A phenylalanine on a β-strand, with a lysine and an aspartate close by on either side, marks this site on an immunoglobulin V-set domain-containing protein from Oryzias latipes. The binder is a nanobody. Every structure and outcome described here is computed, and none comes from an experiment.

Target sequence: SSFAFLYEINIEGFEGEQTSFLCSHKLASSRKKYFCKDPCNKDEDILATVVPGGRTVKGRLSLKDFGDGVFSVTFNPLQLSDTHLYYCAVERLGFVTYTSVDIRVQKGAWIIISSYYDLSYSVIYVLINWRENQLL

Starting nanobody: QVQLQESGGGLVQAGGSLRLSCAASGSIRSILVTGWYRQAPGKQRELLASIFADGRPYYADSVKDRFTISRDNAKNTVYLQINSLKPEDTAVYYCNSYAWTRSGYFTDYWGQGTQVTVSS

In silico complex, binder last:
Amino acid sequence: SSFAFLYEINIEGFEGEQTSFLCSHKLASSRKKYFCKDPCNKDEDILATVVPGGRTVKGRLSLKDFGDGVFSVTFNPLQLSDTHLYYCAVERLGFVTYTSVDIRVQKGAWIIISSYYDLSYSVIYVLINWRENQLL
Amino acid sequence: QVQLQESGGGLVQAGGSLRLSCAASGSIRSILVTGWYRQAPGKQRELLASIFADGRPYYADSVKDRFTISRDNAKNTVYLQINSLKPEDTAVYYCNSYAWTRSGYFTDYWGQGTQVTVSS
């Protein structure tokens, strides 16, 4: 089948936490959308499928379609075994468009040393969120 | 976190109109998309319209000619104007926002819903 990549998403997360991100594809409002594991060339690689406006839950993974080609992918919780290359995929007439998603899951070491590394990690998250909140 | 409160529902005769409001409070600058949904008795909740952070709207085909979604940033409120109402529009209407939490992830927040009842 033919492939077209729209953009790349890099996710870093910690074991035991939730992560969620958006996939967006133009002209995909009425299209079937799915999330798959690399190489995404067999039915068994497809982890979950969502219809327009719908929501699908498969174990720790959920997909929610917000319309206009936008859907979320949520892991709750992340596990170390979730570290992998994935794709957000939209079925088109005669081809599939993909957005690659590289998920890297780290051990929850910062949870164990949280009094020091949570403070550092929280500061980084607060600064990033503060900067984004200022721009919005 | 984000809190959502719907209002504006009620009893209306067929052919009438209502304006539903979804007032947001809390971490409102972290909202990426807000959607209006409805759920009739015995049916699944369905997406009607969405409005994204950049103001772009989306409408489900079933309602695109009759419903309009809009946002007032000064009031942190998303509106759903519902016109030419039919008895089959009778449902509980909910708003939902996909937003960043203080715990470092995005999640959905739901309001409690507002009832719309359309009589003949």

Numbering runs sequentially along each chain, without an antibody scheme. The phenylalanine is target Phe66, which meets binder Val33, Leu47, Phe52 and Tyr98 while its backbone hydrogen-bonds to binder Ser50. Target Lys64 forms a salt bridge with binder Asp108, and target Asp68 forms one with binder Arg56. CDR3 also reaches target Gln18, Ser20 and Leu22. All replacements are in the binder, and each variant is built on and compared with the template, meaning the best design so far.

The first variant changes phenylalanine 52 to tryptophan in CDR2 and aspartate 108 to asparagine in CDR3. It scores far below the template. Phe52 rests against target Phe66, Asp68 and Val70, where an indole may be too large, and asparagine lacks the charge that pairs with target Lys64. The variant cannot be placed reliably on the target, so both explanations are inferences.

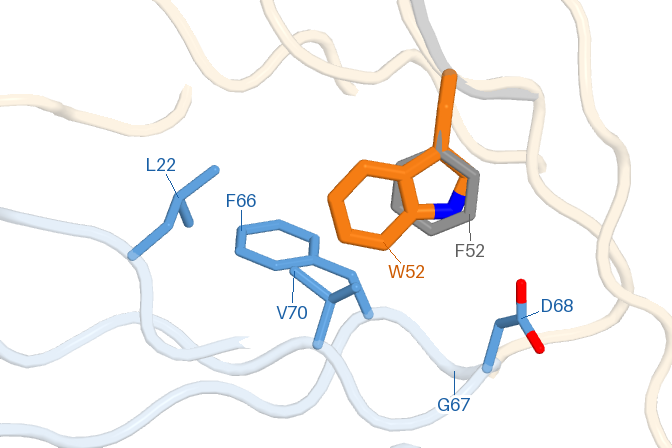
Phenylalanine 52 to tryptophan, overlaid on the template's pose near target Phe66, Asp68 and Val70, with the old side chain gray, the new one orange and target residues blue. Only one of the repeated predictions is pictured each time, with dashes for its possible hydrogen bonds; the text goes by what most predictions agree on, which may be fewer bonds.

Changing arginine 29 to asparagine in CDR1 and aspartate 108 to tyrosine is predicted to weaken binding greatly. No dependable complex emerges. Arg29 has no steady target contact, so suspicion falls on position 108, where a bulky neutral ring replaces the partner of target Lys64, although neither replacement is tested alone.

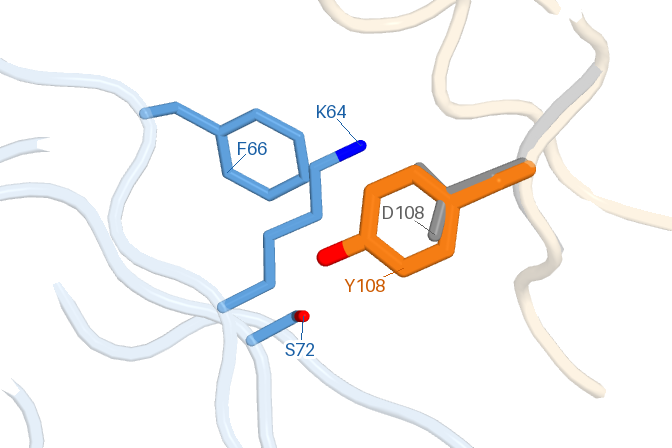
Aspartate 108 to tyrosine, overlaid on the template's pose beside target Lys64, Phe66 and Ser72.

A variant confined to CDR1, arginine 29 to serine with serine 30 to glutamine, scores below the template. Neither position holds a lasting contact before or after, yet the binder shifts. Its Tyr98 leaves target Leu22 for Lys64 and moves its hydrogen bond from target Ser20 to Ser72, while the backbone of binder Phe106 picks up target Ser20. An indirect effect on loop shape is possible.

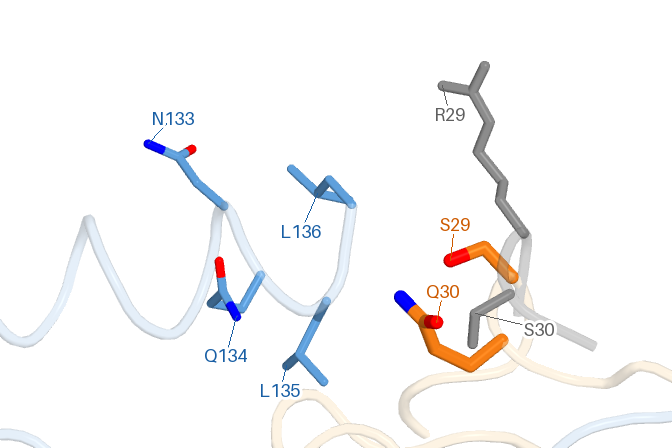
Arginine 29 to serine and serine 30 to glutamine, with target Asn133 through Leu136.

In CDR3, phenylalanine 106 to asparagine with threonine 107 to glycine is predicted to be strongly beneficial, and this variant becomes the template. Phe106 offers only a backbone hydrogen bond to target Gln18. Asn106 keeps it, lies against target Ser20 and hydrogen-bonds to that residue's backbone, a natural role for a small amide. Position 107 gives up a glancing contact with target Gln18, and binder Asn96 loses its hydrogen bond to target Lys64. Glycine may help the loop settle, but the two contributions cannot be separated.

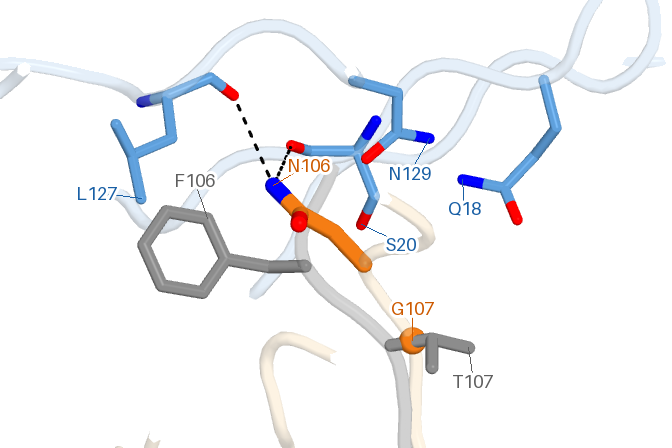
Phenylalanine 106 to asparagine and threonine 107 to glycine, with target Gln18 and Ser20.

Pairing arginine 56 to histidine in CDR2 with tyrosine 98 to glutamate in CDR3 gives a variant that scores far below the template. The salt bridge to target Asp68 becomes a hydrogen bond. Glu98 still touches target Leu22 and Phe66, hydrogen-bonds to Ser20 and Ser72 and pairs with Lys64, but the bond to the target's Phe21 backbone disappears and the binder shifts. The new salt bridge may be poor compensation for putting a charge against hydrophobic side chains.

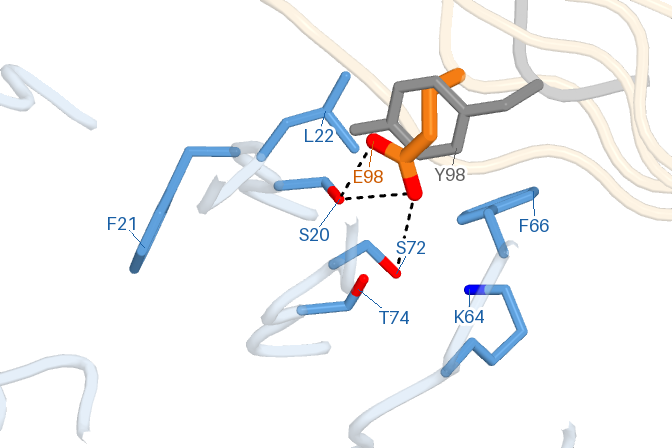
Tyrosine 98 to glutamate among target Ser20, Phe21, Leu22, Lys64, Phe66 and Ser72.

Arginine 56 to glutamine, together with glycine 104 to valine in CDR3, is predicted to be highly deleterious. The binding geometry becomes uncertain. Glutamine cannot form a salt bridge with target Asp68, and although Gly104 has no steady contact, a branched valine could restrict a turn that CDR3 needs.

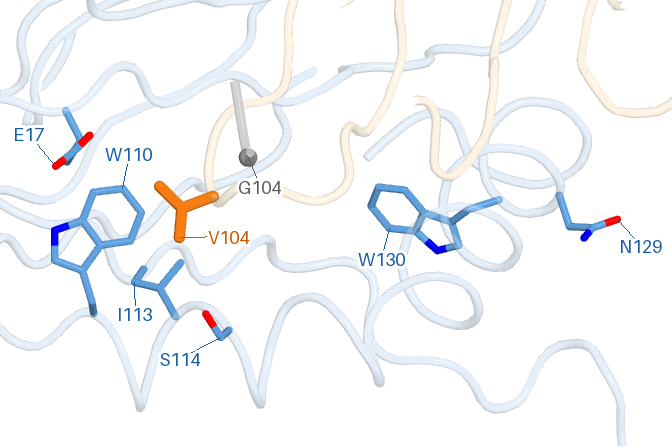
Glycine 104 to valine, with target Glu17, Trp110, Ile113 and Trp130.

The next variant takes tryptophan 100 to glutamine and tyrosine 105 to lysine, both in CDR3. It scores above the template, and both replacements are carried forward. Tyr105 touches and hydrogen-bonds to target Gln18, whereas Lys105 forms a salt bridge with the neighbouring Glu17. Binder Asn96 regains its bond to target Lys64, and binder Asp108 keeps its salt bridge there with less packing. The added charge pair is a plausible cause, though position 100, without a steady contact in either form, may help indirectly.

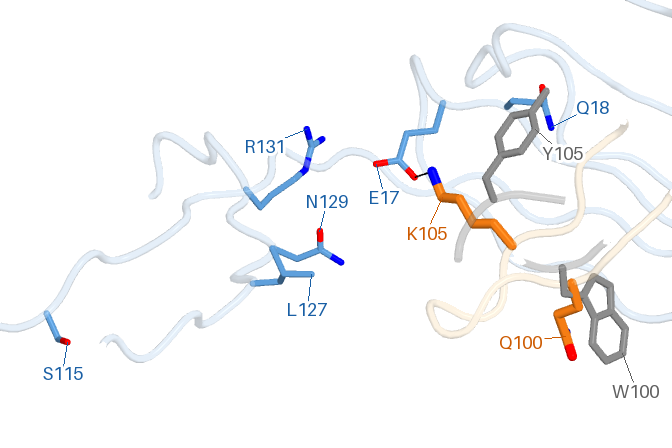
Tyrosine 105 to lysine and tryptophan 100 to glutamine, with target Glu17 and Gln18.

Two further CDR3 replacements, asparagine 96 to phenylalanine and tyrosine 98 to glycine, are predicted to weaken binding severely. The model settles on no convincing arrangement. Glycine removes a ring that lies against target Ser20, Leu22, Phe66 and Ser72, probably leaving a cavity, and a phenylalanine side chain cannot reproduce the hydrogen bond to target Lys64.

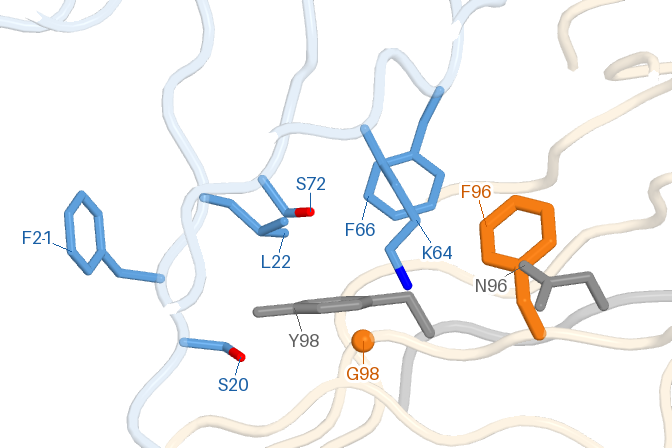
Tyrosine 98 to glycine and asparagine 96 to phenylalanine, with target Ser20, Leu22, Lys64 and Phe66.

With tyrosine 98 to phenylalanine and the adjacent alanine 99 to leucine, the design scores below the template. Phe98 fills much the same space among target Ser20, Phe21, Leu22, Phe66 and Ser72, but the hydrogen bonds to Ser20 and Phe21 are gone. Position 99 makes no persistent contact either way. This suggests that the tyrosine hydroxyl matters, without excluding a cost from leucine.

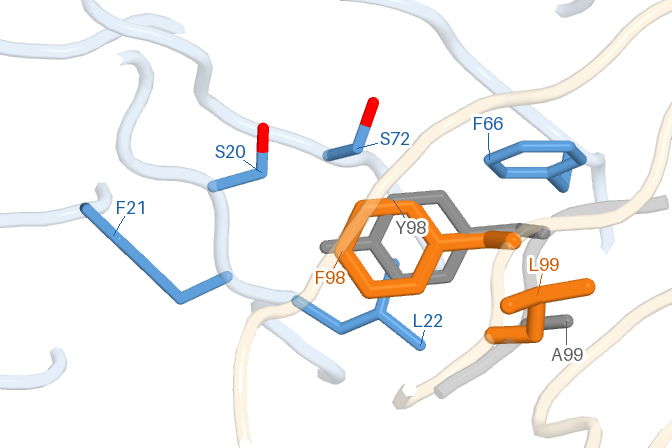
Tyrosine 98 to phenylalanine and alanine 99 to leucine, with target Ser20, Phe21, Leu22 and Phe66.

Phenylalanine 52 to isoleucine plus aspartate 108 to serine is predicted to be very deleterious. There is no trustworthy complex to inspect. Isoleucine lacks the flat face that Phe52 presents to target Phe66, Asp68 and Val70, and serine gives up the salt bridge to target Lys64. Either loss could be responsible.

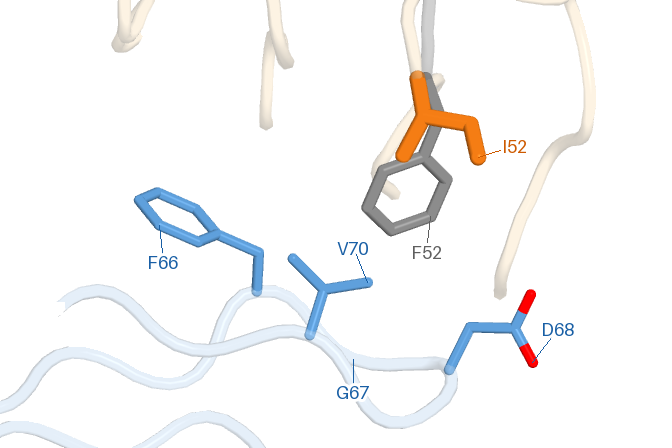
Phenylalanine 52 to isoleucine, overlaid on the template's pose near target Phe66, Gly67, Asp68 and Val70.

A variant carrying arginine 56 to tyrosine and asparagine 106 to serine scores far below the template. Tyr56 loses hold of target Asp68. Ser106 retains the backbone bond to target Gln18, which needs no particular side chain, but appears too short to reach target Ser20. Binder Asp108 also loses its salt bridge to target Lys64, which gains a hydrogen bond from binder Tyr37. Both charge pairs flanking target Phe66 are therefore missing.

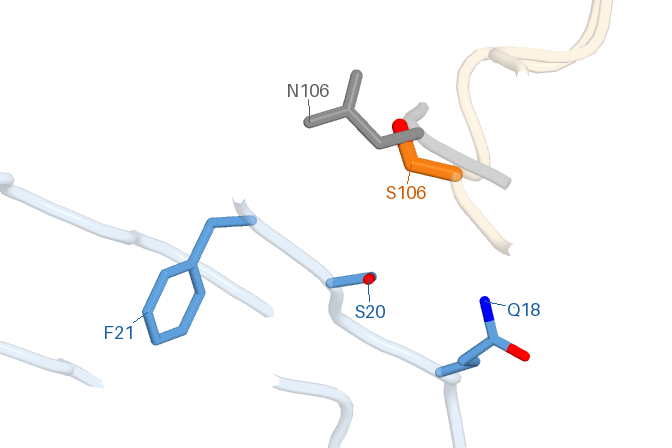
Asparagine 106 to serine beside target Gln18, Ser20 and Phe21.

Changing serine 50 to leucine in CDR2 and aspartate 108 to tryptophan is predicted to weaken binding sharply. The nanobody finds no well-defined position. Leucine has no hydroxyl for the backbone of target Phe66, tryptophan has no charge for target Lys64, and both add bulk where there may be little room.

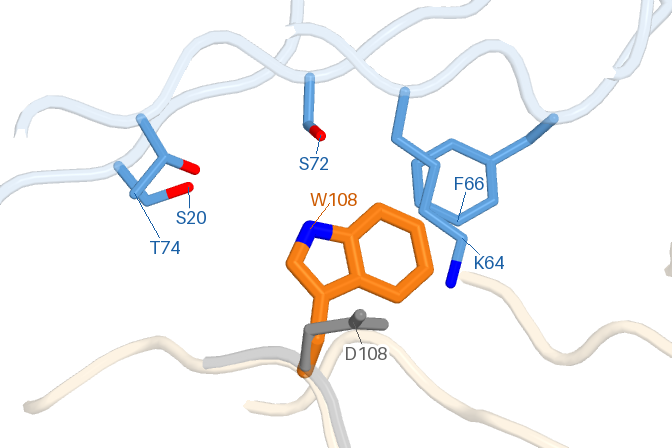
Aspartate 108 to tryptophan, overlaid on the template's pose near target Lys64, Phe66 and Ser72.

Leucine 32 to threonine in CDR1, with proline 57 to threonine in CDR2, is predicted to be beneficial, and both join the template. Thr32 touches target Leu22 as leucine does, and position 57 has no steady contact in either form. Target Lys64 now hydrogen-bonds to framework Tyr37 of the binder in place of Asn96. Binder Asp108 lies against that lysine without a salt bridge, and binder Phe52 parts from target Phe66. These contacts do not readily explain the gain.

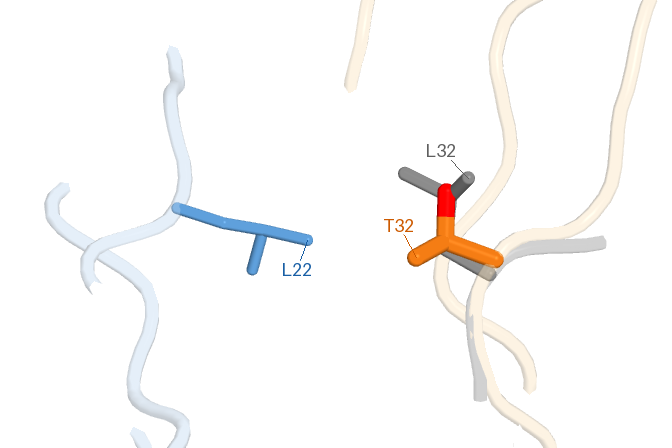
Leucine 32 to threonine next to target Leu22.

Threonine 32 to phenylalanine, combined with tyrosine 58 to lysine in CDR2, scores far below the template. Phe32 still meets target Leu22. Tyr58 covers target Gly67 and Asp68, whereas Lys58 touches only Asp68 and forms no salt bridge despite its charge. Target Lys64 trades its bond to binder Tyr37 for the salt bridge with binder Asp108. Losing a flat ring over the glycine may be costly, as may the bulk at position 32.

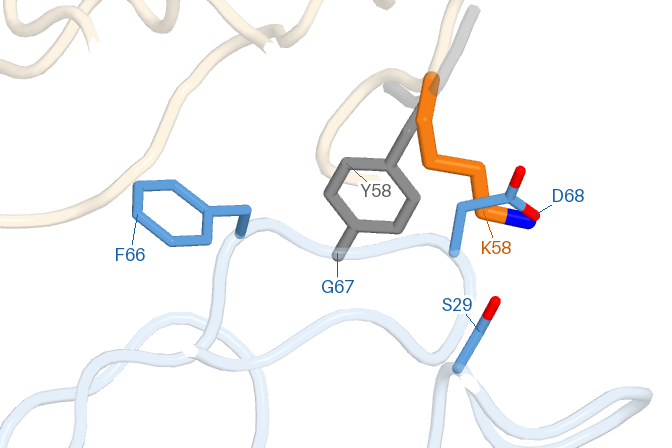
Tyrosine 58 to lysine, with target Ser29, Phe66, Gly67 and Asp68.

Tyrosine 98 to tryptophan, accompanied by alanine 99 to leucine, is predicted to be strongly deleterious. Trp98 keeps a hydrogen bond to target Ser20 and much of the packing, but loses the bonds to the target backbone at Ser20 and Phe21 and the contact with Ser72. New contacts from binder Asn96 and Asp108 do not make up for this. The indole probably cannot put a polar group where tyrosine does, though Leu99 again complicates the comparison.

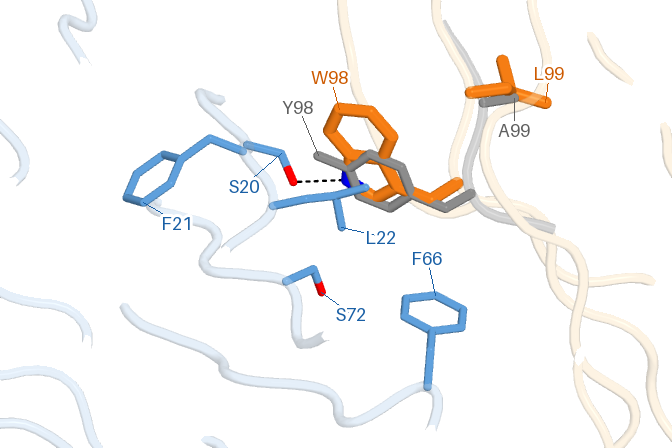
Tyrosine 98 to tryptophan and alanine 99 to leucine, with target Ser20, Phe21, Leu22, Phe66 and Ser72.

The variant with threonine 32 to serine and aspartate 108 to asparagine scores far below the template. Conservative as both replacements look, no reliable placement results. Serine removes a methyl group from the residue facing target Leu22. Asp108 rests against target Lys64 and Phe66, and its charge may still matter near the lysine even without a direct salt bridge.

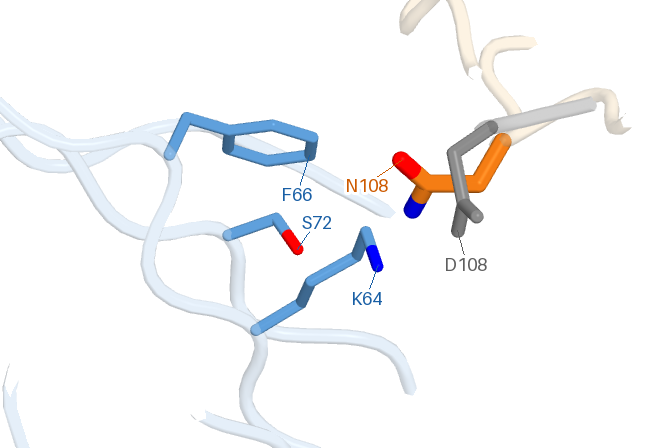
Aspartate 108 to asparagine, overlaid on the template's pose beside target Lys64, Phe66 and Ser72.

Tyrosine 58 to leucine with aspartate 108 to serine is predicted to weaken binding by a wide margin. The modelled complex is too uncertain to interpret. Leucine may cover target Gly67 and Asp68 less well than a ring, while serine offers less surface to target Lys64 and Phe66 and carries no charge.

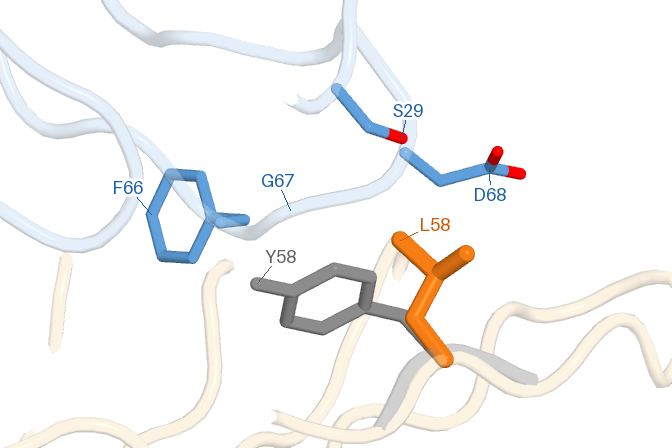
Tyrosine 58 to leucine, overlaid on the template's pose near target Ser29, Phe66, Gly67 and Asp68.

The best design overall combines leucine 32 to threonine, proline 57 to threonine, tryptophan 100 to glutamine, tyrosine 105 to lysine, phenylalanine 106 to asparagine and threonine 107 to glycine. It scores far above the starting nanobody, and its interface is predicted with confidence.

Final nanobody: QVQLQESGGGLVQAGGSLRLSCAASGSIRSITVTGWYRQAPGKQRELLASIFADGRTYYADSVKDRFTISRDNAKNTVYLQINSLKPEDTAVYYCNSYAQTRSGKNGDYWGQGTQVTVSS

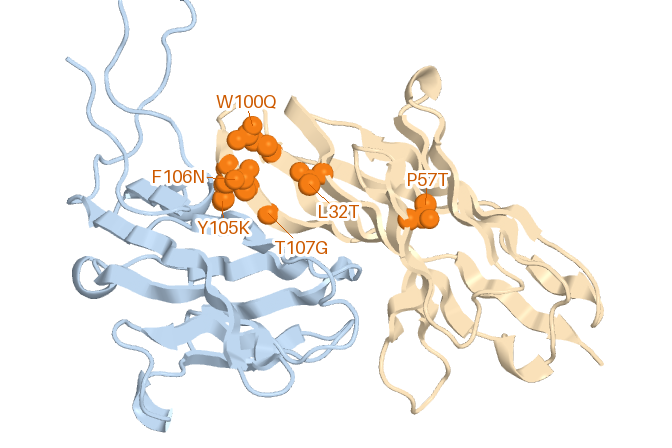
The whole final complex, with the target pale blue, the binder pale orange and side chains that differ from the start as orange spheres.

The predictions favor a binder that surrounds target Phe66 with hydrophobic surface and meets the nearby backbone with hydrogen bonds. Binder Val33 and Leu47 supply packing, Ser50 supplies a small hydroxyl, and Tyr98 does both, with its ring against target Leu22 and Phe66 and its hydrogen bonds directed at target Ser20 and Phe21. Around target Asp68, the preferred binder residues are phenylalanine at 52, a positively charged arginine at 56 and tyrosine at 58. Near target Lys64, they are aspartate at 108 and a hydrogen-bonding partner, Tyr37 in the final model.

The predicted gains come from around this core. The largest pairs a small amide at binder position 106, facing target Ser20, with glycine at 107. Threonines at 32 and 57 are favored together, as are Gln100 and Lys105, although the salt bridge from Lys105 to target Glu17 is not among the final contacts.

The predictions argue against removing the charge at binder position 56 or 108, exchanging the aromatic residues at 52, 58 or 98, and putting a bulky side chain at 50. Every variant that does so scores below its template, but each carries a second replacement, so the case is firmest for Asp108 and Tyr98, where the pattern recurs with the widest range of side chains.